Side-chain requirements of a minibinder against Cas4

The surface covered by the binder lay on the CRISPR-associated exonuclease Cas4 from Sulfuracidifex tepidarius. It took in the N-terminus of the target chain, a stretch of helix and loop, and a neighbouring set of strands, and it mixed exposed aromatic and methionine side chains with charged groups. The binder was a helical protein of 78 residues. All structures and binding outcomes described here were predicted by computation, and none was measured experimentally.

Target sequence: MITGTTVKHYVYCPRIVHLEALGFRERVTQYMVEGKEKEEEAYEDLSPKLPLEKGKFYSTEGLSGFPDFIVRGQWVSPLDVKVSNKVRLDHKAEVLFYCYLMELSGERVKEGMLYYLPVKKLVRLNYSSQEREYVKRIIKEIIISKITDPKVRQPVRKCLNCGFRRWCNPRLKSFGEA

Starting binder sequence: NDDDDNSDEDRELYRIFERLLPYMDRIIRSGGNSVMASMSLDELFRKFKQLMRRLRRQGIGDLTLRELFRLFDRFIQQ

This is the structural model for those sequences.
Amino acid sequence: MITGTTVKHYVYCPRIVHLEALGFRERVTQYMVEGKEKEEEAYEDLSPKLPLEKGKFYSTEGLSGFPDFIVRGQWVSPLDVKVSNKVRLDHKAEVLFYCYLMELSGERVKEGMLYYLPVKKLVRLNYSSQEREYVKRIIKEIIISKITDPKVRQPVRKCLNCGFRRWCNPRLKSFGEA
Amino acid sequence: NDDDDNSDEDRELYRIFERLLPYMDRIIRSGGNSVMASMSLDELFRKFKQLMRRLRRQGIGDLTLRELFRLFDRFIQQ
């Protein structure tokens, strides 16, 4: 089973996908209020400018997602709110996954959106056949990673064609910025 | 906000449900719950919402993800 958070974590570091199953001591209440304030602020910022709707549950073919918002115009676009000020590849992959999931669910999708709350910056991402094939490859790589040890060379090799090698490479995490 | 109660509740419950998915994957792969393996994610989320609404009415709120998963695993086998 794969979500937008699974895709984001995989793109950032495949080892995080393995570690998510080890969260046995987390309290349920930790998740009840998380994210509400950022979503309210983003809604106030964006609703005068965009035909913005609250997100909803999408589910098909073992995939699920709940984008923060939906922009409903000539086509439908997922919109995710980020509390960081930098555009990142894992954020892009997550939103492109929502585009794919929503398209499979019958929506007409041509773009996804990111809203960087601290800097009030809206980023638009194209969604066409190239991005669709990218998402399908990531989903396949995640499925394989759930079967095999995420630290095996296979996840690194598969990221070579995705352009995310720097962000998902365990060696960079070992030598670099931790 | 009163008009959007179900949407906000569903988002909140989905954040929790999403955290249980790795445990569901593990149980399904091990063959530990055939009822769960036969259900769509949409059916599983509907059942999860039913359980969470019962737990909230009973005042049970200080659970770990592991404890909640054990309750959910039993709930869907009913």

Helix 1 of the binder supplied most of the starting interface, joined by helix 3, helix 4 and the loop between them. Each mutant was built on the running best and compared with it.

(1) The first mutant carried L21→V, at a helix 1 leucine that rested against the target's M1. The edit was expected to help and was kept. Valine retained M1 and also reached target T3, while binder L41 gained target S64 and binder R11 lost some of its contacts. A shorter, branched side chain may have fitted more snugly beside the target's N-terminus.

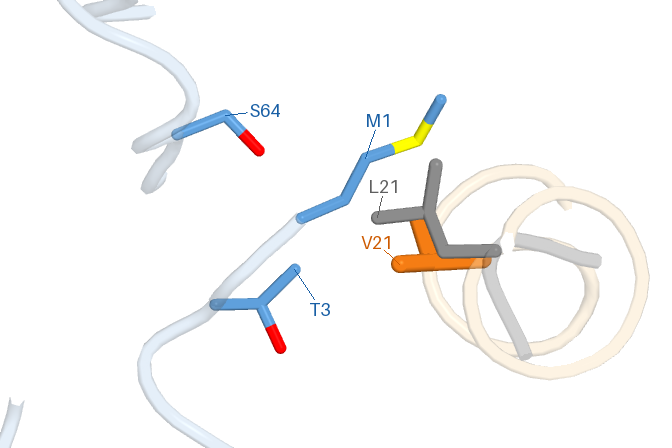
The L21→V site, with the old side chain in gray, the new one in orange, and target residues M1, T3 and S64 in blue. Each close-up shows one of several predicted models, with close polar atoms joined by dashes; the text goes by what most predictions agree on, which may be fewer bonds.

(2) D62→E lengthened a loop aspartate that formed a salt bridge with target R27. This was expected to hurt, so aspartate stayed. Glutamate found no stable partner, and binder I16, R19 and P22 lost their packing against target M32, Y31 and A21, respectively. Since the charge was unchanged, the pairing probably depended on side-chain length.

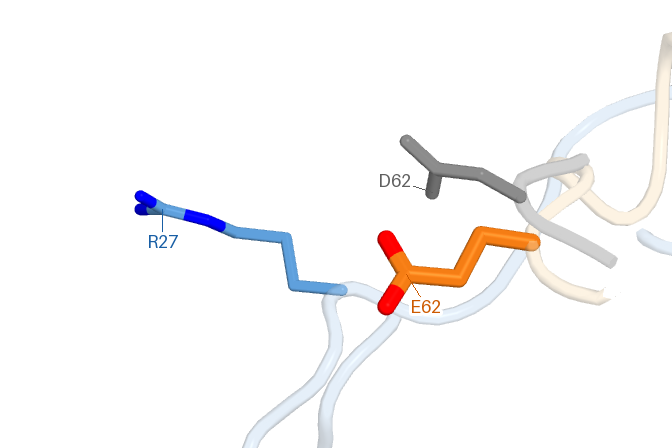
D62→E beside target R27.

(3) E12→Q/D42→R/F45→D/R66→S spanned three helices. Binder E12 had grazed target M32, D42 and F45 had lain against target F57, and D42 and R66 had made backbone hydrogen bonds with target S59 and F24, respectively. The combination was expected to hurt badly and was dropped. No reliable binding arrangement emerged. Placing a carboxylate where F45 had met an aromatic ring was a plausible cause, though no edit was isolated.

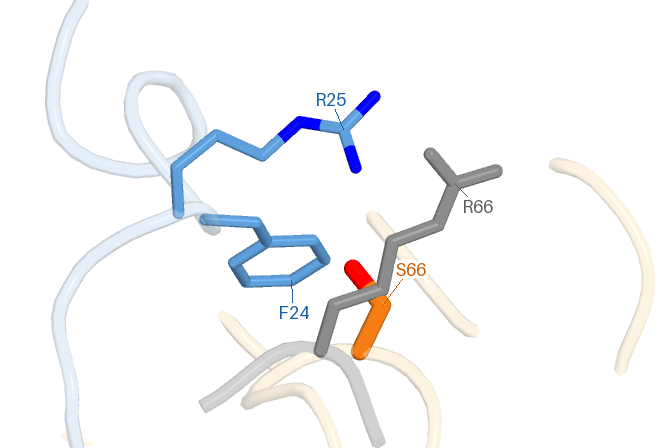
R66→S near target F24 and R25, with the mutant overlaid on the earlier design's pose.

(4) In Y14→F/P22→R/D42→E, the original tyrosine lay across target F57, S64, G65 and F66, hydrogen bonding to S64 and the G65 backbone. The proline touched target E20 and A21, and the aspartate target F57 and S59. Expected to hurt severely, the edits were discarded. The binder could not be placed with confidence, perhaps because it lacked the tyrosine hydroxyl or because arginine crowded the proline's site.

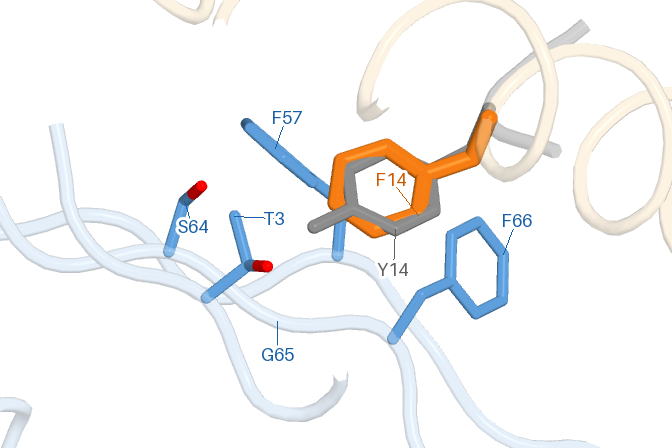
Y14→F among target T3, F57, S64, G65 and F66.

(5) D10→Y/L65→N replaced an aspartate lying against target F66 and a leucine that both leaned on target E26 and paired with its backbone. This pair was expected to hurt greatly and was not retained. Its contacts were too uncertain to describe. Asparagine may have supported the backbone pairing less well than leucine, or the bulky tyrosine may have fitted poorly beside F66.

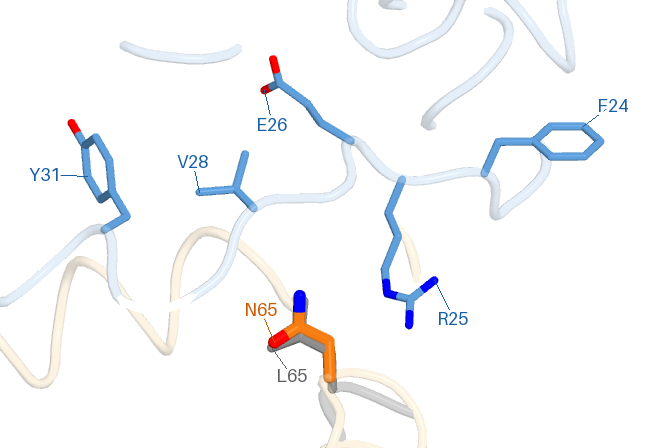
L65→N with target F24, R25, E26, V28 and Y31.

(6) Y23→F/L63→I/L68→H altered a tyrosine touching target A21 and F24, and leucines that met target V28 through backbone pairing (L63) or packing (L68). Little difference was expected, and the running best stood. I63 and H68 preserved the V28 contacts, whereas F23 only brushed A21, and binder T64 and R66 lost packing with target R25 and F24. This edge of the interface appeared to tolerate some loosening.

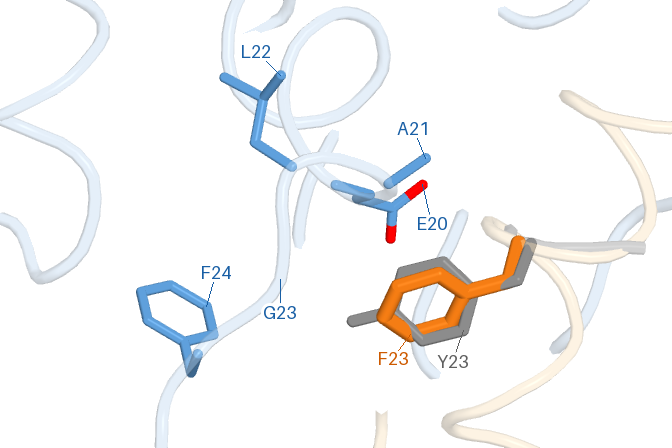
Y23→F alongside the target segment from E20 to F24.

(7) The next mutant was S7→H/D10→Q/L41→V. The serine had only skimmed target K54 and G55, the aspartate lay on target F66, and the leucine contacted target M1, G62, L63 and S64. Together the edits were expected to help, and all were carried forward. H7 settled against K54 and F66 and hydrogen bonded to the G55 backbone, while Q10 kept F66. V41 retained only M1 and G62, and binder L44 now reached M1 too. The histidine's greater reach offered a likely explanation, although its share could not be separated.

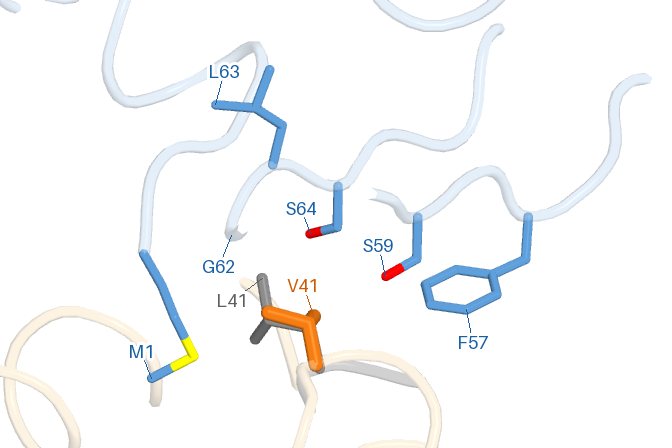
L41→V with target M1, F57, S59 and G62 to S64.

(8) E12→R/R66→A reversed a charge resting on target M32 and trimmed an arginine whose backbone bonded to that of target F24. The pair was expected neither to help nor to hurt and was not adopted. R12 still lay on M32, but A66 made only glancing contact with F24. Binder R11 lost its hydrogen bond to target F66, and binder D25 its packing on target M1. Contact with M32 probably relied more on side-chain carbons than on charge.

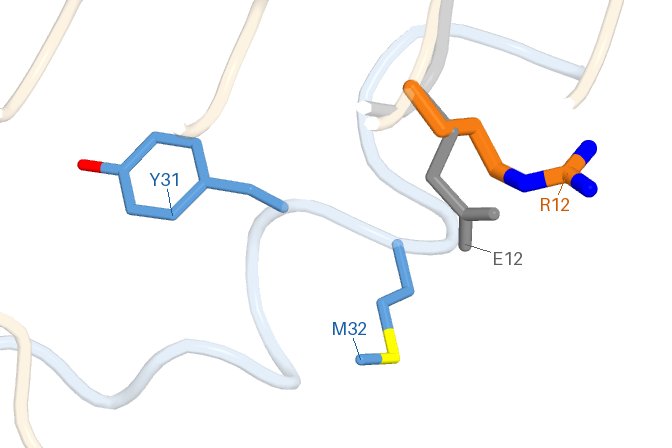
E12→R next to target Y31 and M32.

(9) R19→F/D25→E changed two charged residues of helix 1. The arginine had paired with target E26 and both hydrogen bonded and packed with target Y31, while the aspartate held target K146 and M1, including the M1 backbone. These edits were expected to hurt substantially and were set aside. No dependable complex was predicted. Phenylalanine could not supply arginine's polar bonds, and glutamate may have overshot the aspartate's partners, so either could have been responsible.

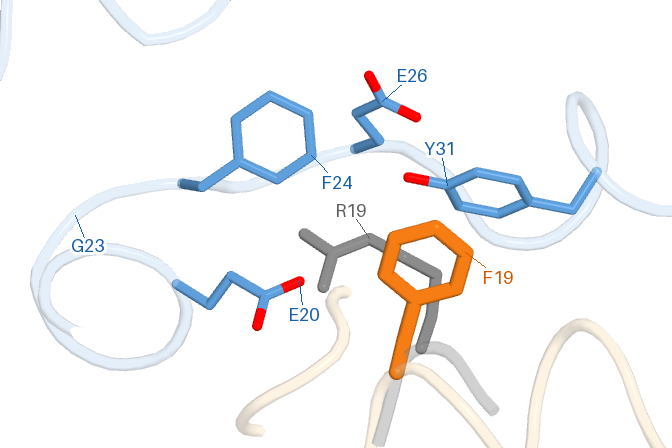
R19→F amid target E20, G23, F24, E26 and Y31.

(10) R11→K/E12→R/D42→A/K49→M followed. Binder R11 had formed salt bridges with target E39 and D68 and contacted target F66. Binder E12 touched target M32, D42 met target F57 and S59, and K49 had no lasting partner. The set was expected to help and became the running best. K11 kept the salt bridges and packed against E39, while binder R15 switched from target E34 and E39 to D68 and the F66 backbone. This rearrangement may have outweighed the apparent costs: R12 sat near the like-charged target K36, A42 scarcely reached the target, and binder V21 lost target T3. No single edit could be credited.

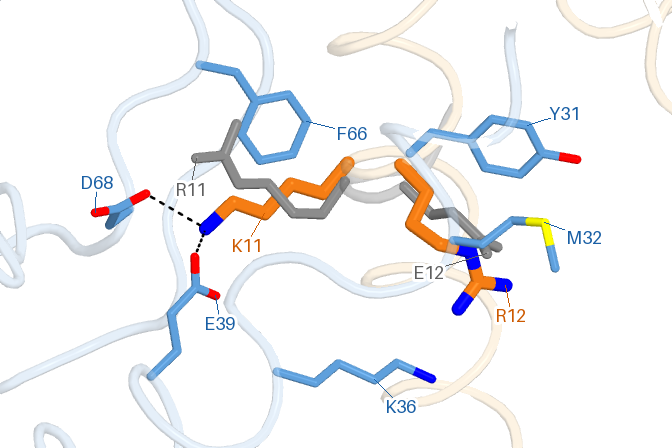
R11→K/E12→R with target Y31, M32, K36, E39, F66 and D68.

(11) Y14→E/E18→R/R19→K/A42→R replaced the tyrosine spanning target F57 and S64 to F66, a glutamate hydrogen bonded to target T3 and T5, the arginine paired with target E26, and an alanine just within reach of target F57 and S59. The mutant was expected to hurt binding markedly and went no further. Without a trustworthy pose, the cause remained an inference, but losing the aromatic ring and the threonines' hydrogen-bond acceptor together probably undermined the middle of helix 1.

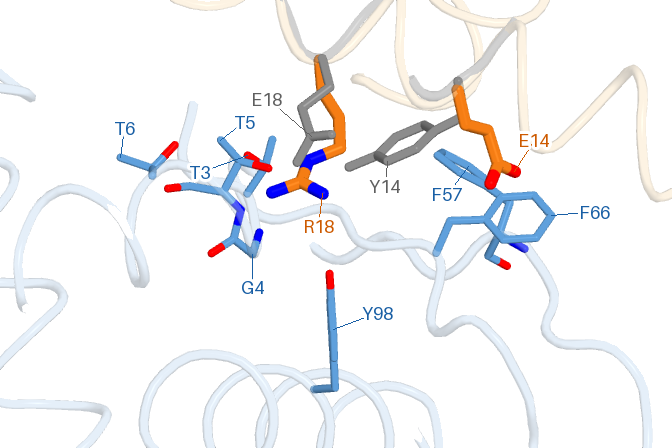
Y14→E/E18→R overlaid on the earlier design's pose, near target T3, T5, F57, F66 and Y98.

(12) In H7→N/R26→E/R29→E/L68→N, the outgoing histidine had engaged target K54, G55 and F66, and the leucine target V28. Binder R26 lightly touched target A21 and L22, as R29 did target K146. The edits were expected to hurt considerably, leaving the running best unchanged. The binder's position was unresolved. Asparagine may have packed less well at either site, and the charge reversals may have disturbed the electrostatics of helix 1.

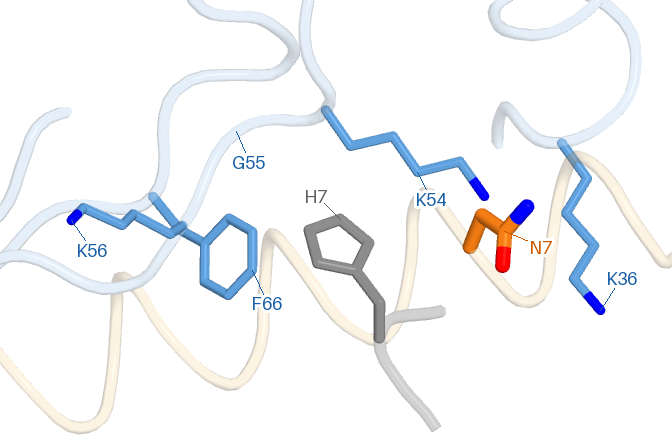
H7→N superposed on the earlier design's pose, with target K36, K54, G55, K56 and F66.

(13) E18→Q/R19→K/P22→L/F45→L altered the binder's partners for, in order, target T3 and T5, E26, E20 and A21, and F57. The combination was expected to hurt heavily and was rejected. It gave no convincing binding mode. Although most of these exchanges were chemically mild, small changes in reach, shape and hydrogen bonding may have added up across the interface.

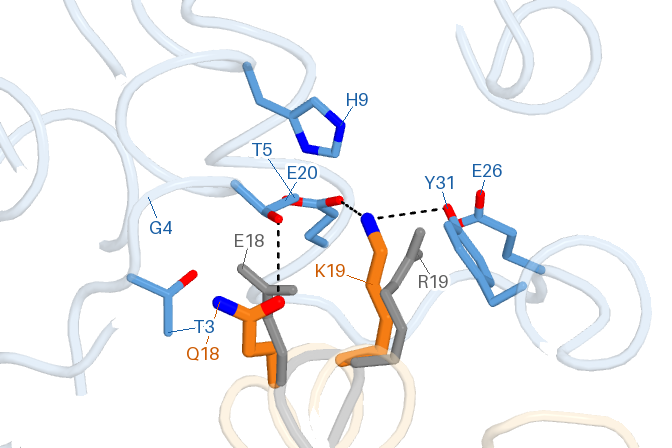
E18→Q/R19→K with target T3, T5, E20, E26 and Y31.

(14) Q10→P/L63→A removed a glutamine lying on target F66 and shortened the loop residue whose backbone paired with target V28. These edits were expected to hurt sharply, and neither was kept. New contacts could not be assigned reliably. Proline, which lacks a backbone amide hydrogen, may have distorted helix 1, while alanine may have left the loop without a large hydrophobic support.

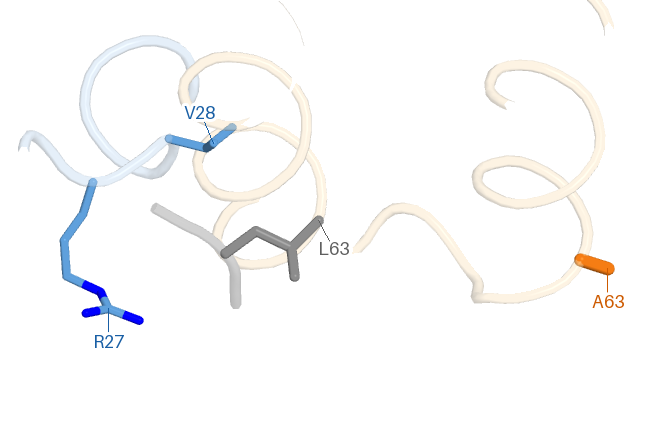
L63→A laid onto the earlier design's pose beside target R27 and V28.

(15) Y14→L was made alone, at the tyrosine that covered target F57, S64, G65 and F66 and hydrogen bonded to S64 and G65. It was expected to hurt greatly, and tyrosine was retained. The binder no longer had a well-defined place on the target. Here the loss could be traced to one position, probably because leucine offered neither a flat ring nor a hydroxyl. This agreed with the earlier mutants containing F14 or E14.

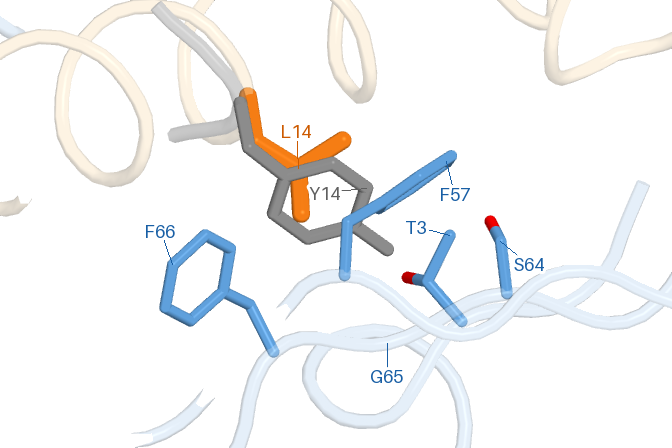
Y14→L facing target T3, F57, S64, G65 and F66.

(16) L71→K/R74→E changed helix 4 residues that had no persistent contact with the target. The pair was expected to help and entered the running best. Neither new side chain engaged the target, so the contacts did not explain the gain. An effect on the binder's own helix, such as pairing between K71 and E74, was conceivable.

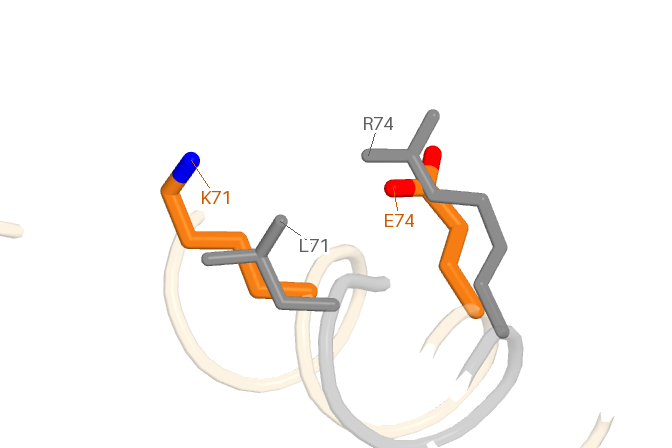
L71→K/R74→E, with no target residue near enough to be drawn.

(17) F48→L/R66→A combined an edit at a phenylalanine lacking any regular target partner with one at the arginine lying against target F24. Predicted binding was essentially unchanged, and the edits were not taken up. Alanine still touched F24. Binder R19 traded its hydrogen bond with target Y31 for one with the target E20 backbone, binder A42 settled against target F57, and binder I16 lost target M32. As in mutant 8, the long side chain of R66 seemed dispensable.

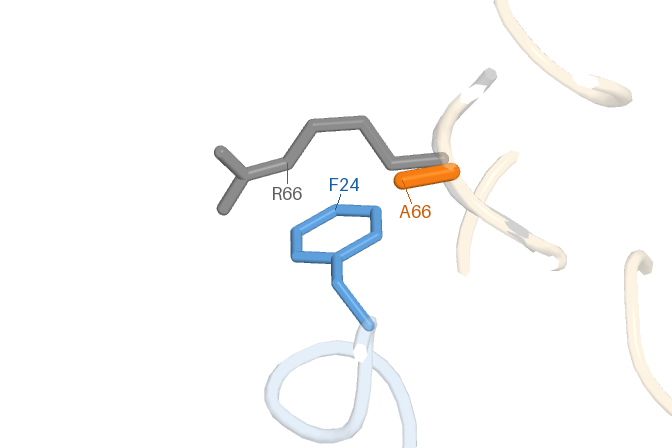
R66→A against target F24.

The best design overall was mutant 16, which had accumulated S7→H/D10→Q/R11→K/E12→R/L21→V/L41→V/D42→A/K49→M/L71→K/R74→E. It was predicted to bind far better than the starting design, and its interface was modelled with confidence.

Final binder sequence: NDDDDNHDEQKRLYRIFERLVPYMDRIIRSGGNSVMASMSVAELFRKFMQLMRRLRRQGIGDLTLRELFRKFDEFIQQ

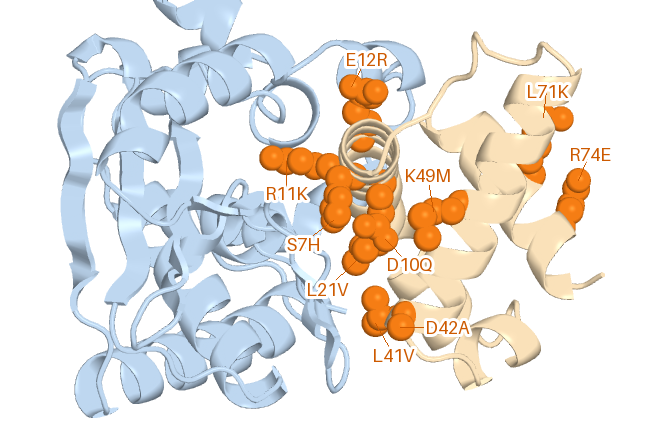
The whole final complex, with the target in pale blue, the binder in pale orange, and side chains that differ from the start as orange spheres.

For this surface of Cas4, the predictions favored a binder anchored by helix 1. The clearest requirement was tyrosine at position 14, combining aromatic packing on target F57 and F66 with hydrogen bonds to target S64 and G65. Around it, the favored design placed positive residues at 11 and 15 near target E39 and D68, histidine at 7 against target K54, and glutamine at 10 against target F66. Valines at 21 and 41 helped enclose target M1, although only V21 was tested alone. Aspartate at 62 suited target R27, beside the backbone pairing of binder 63 and 65 with target V28 and E26.

On the weaker evidence of combined edits, the predictions also favored keeping binder E18 for target T3 and T5, R19 for target E26 or Y31, P22 for target E20 and A21, D25 for target M1 and K146, and F45 for target F57. Binder position 12 accepted either charge, 42 and 66 accepted alanine, and K71 with E74 was favored away from the interface. The changes to avoid were replacing Y14, lengthening D62 and, less certainly, putting proline at 10 or small or polar residues in place of L63 and L65. Even a substitution that preserved charge could be costly where a contact depended on reach.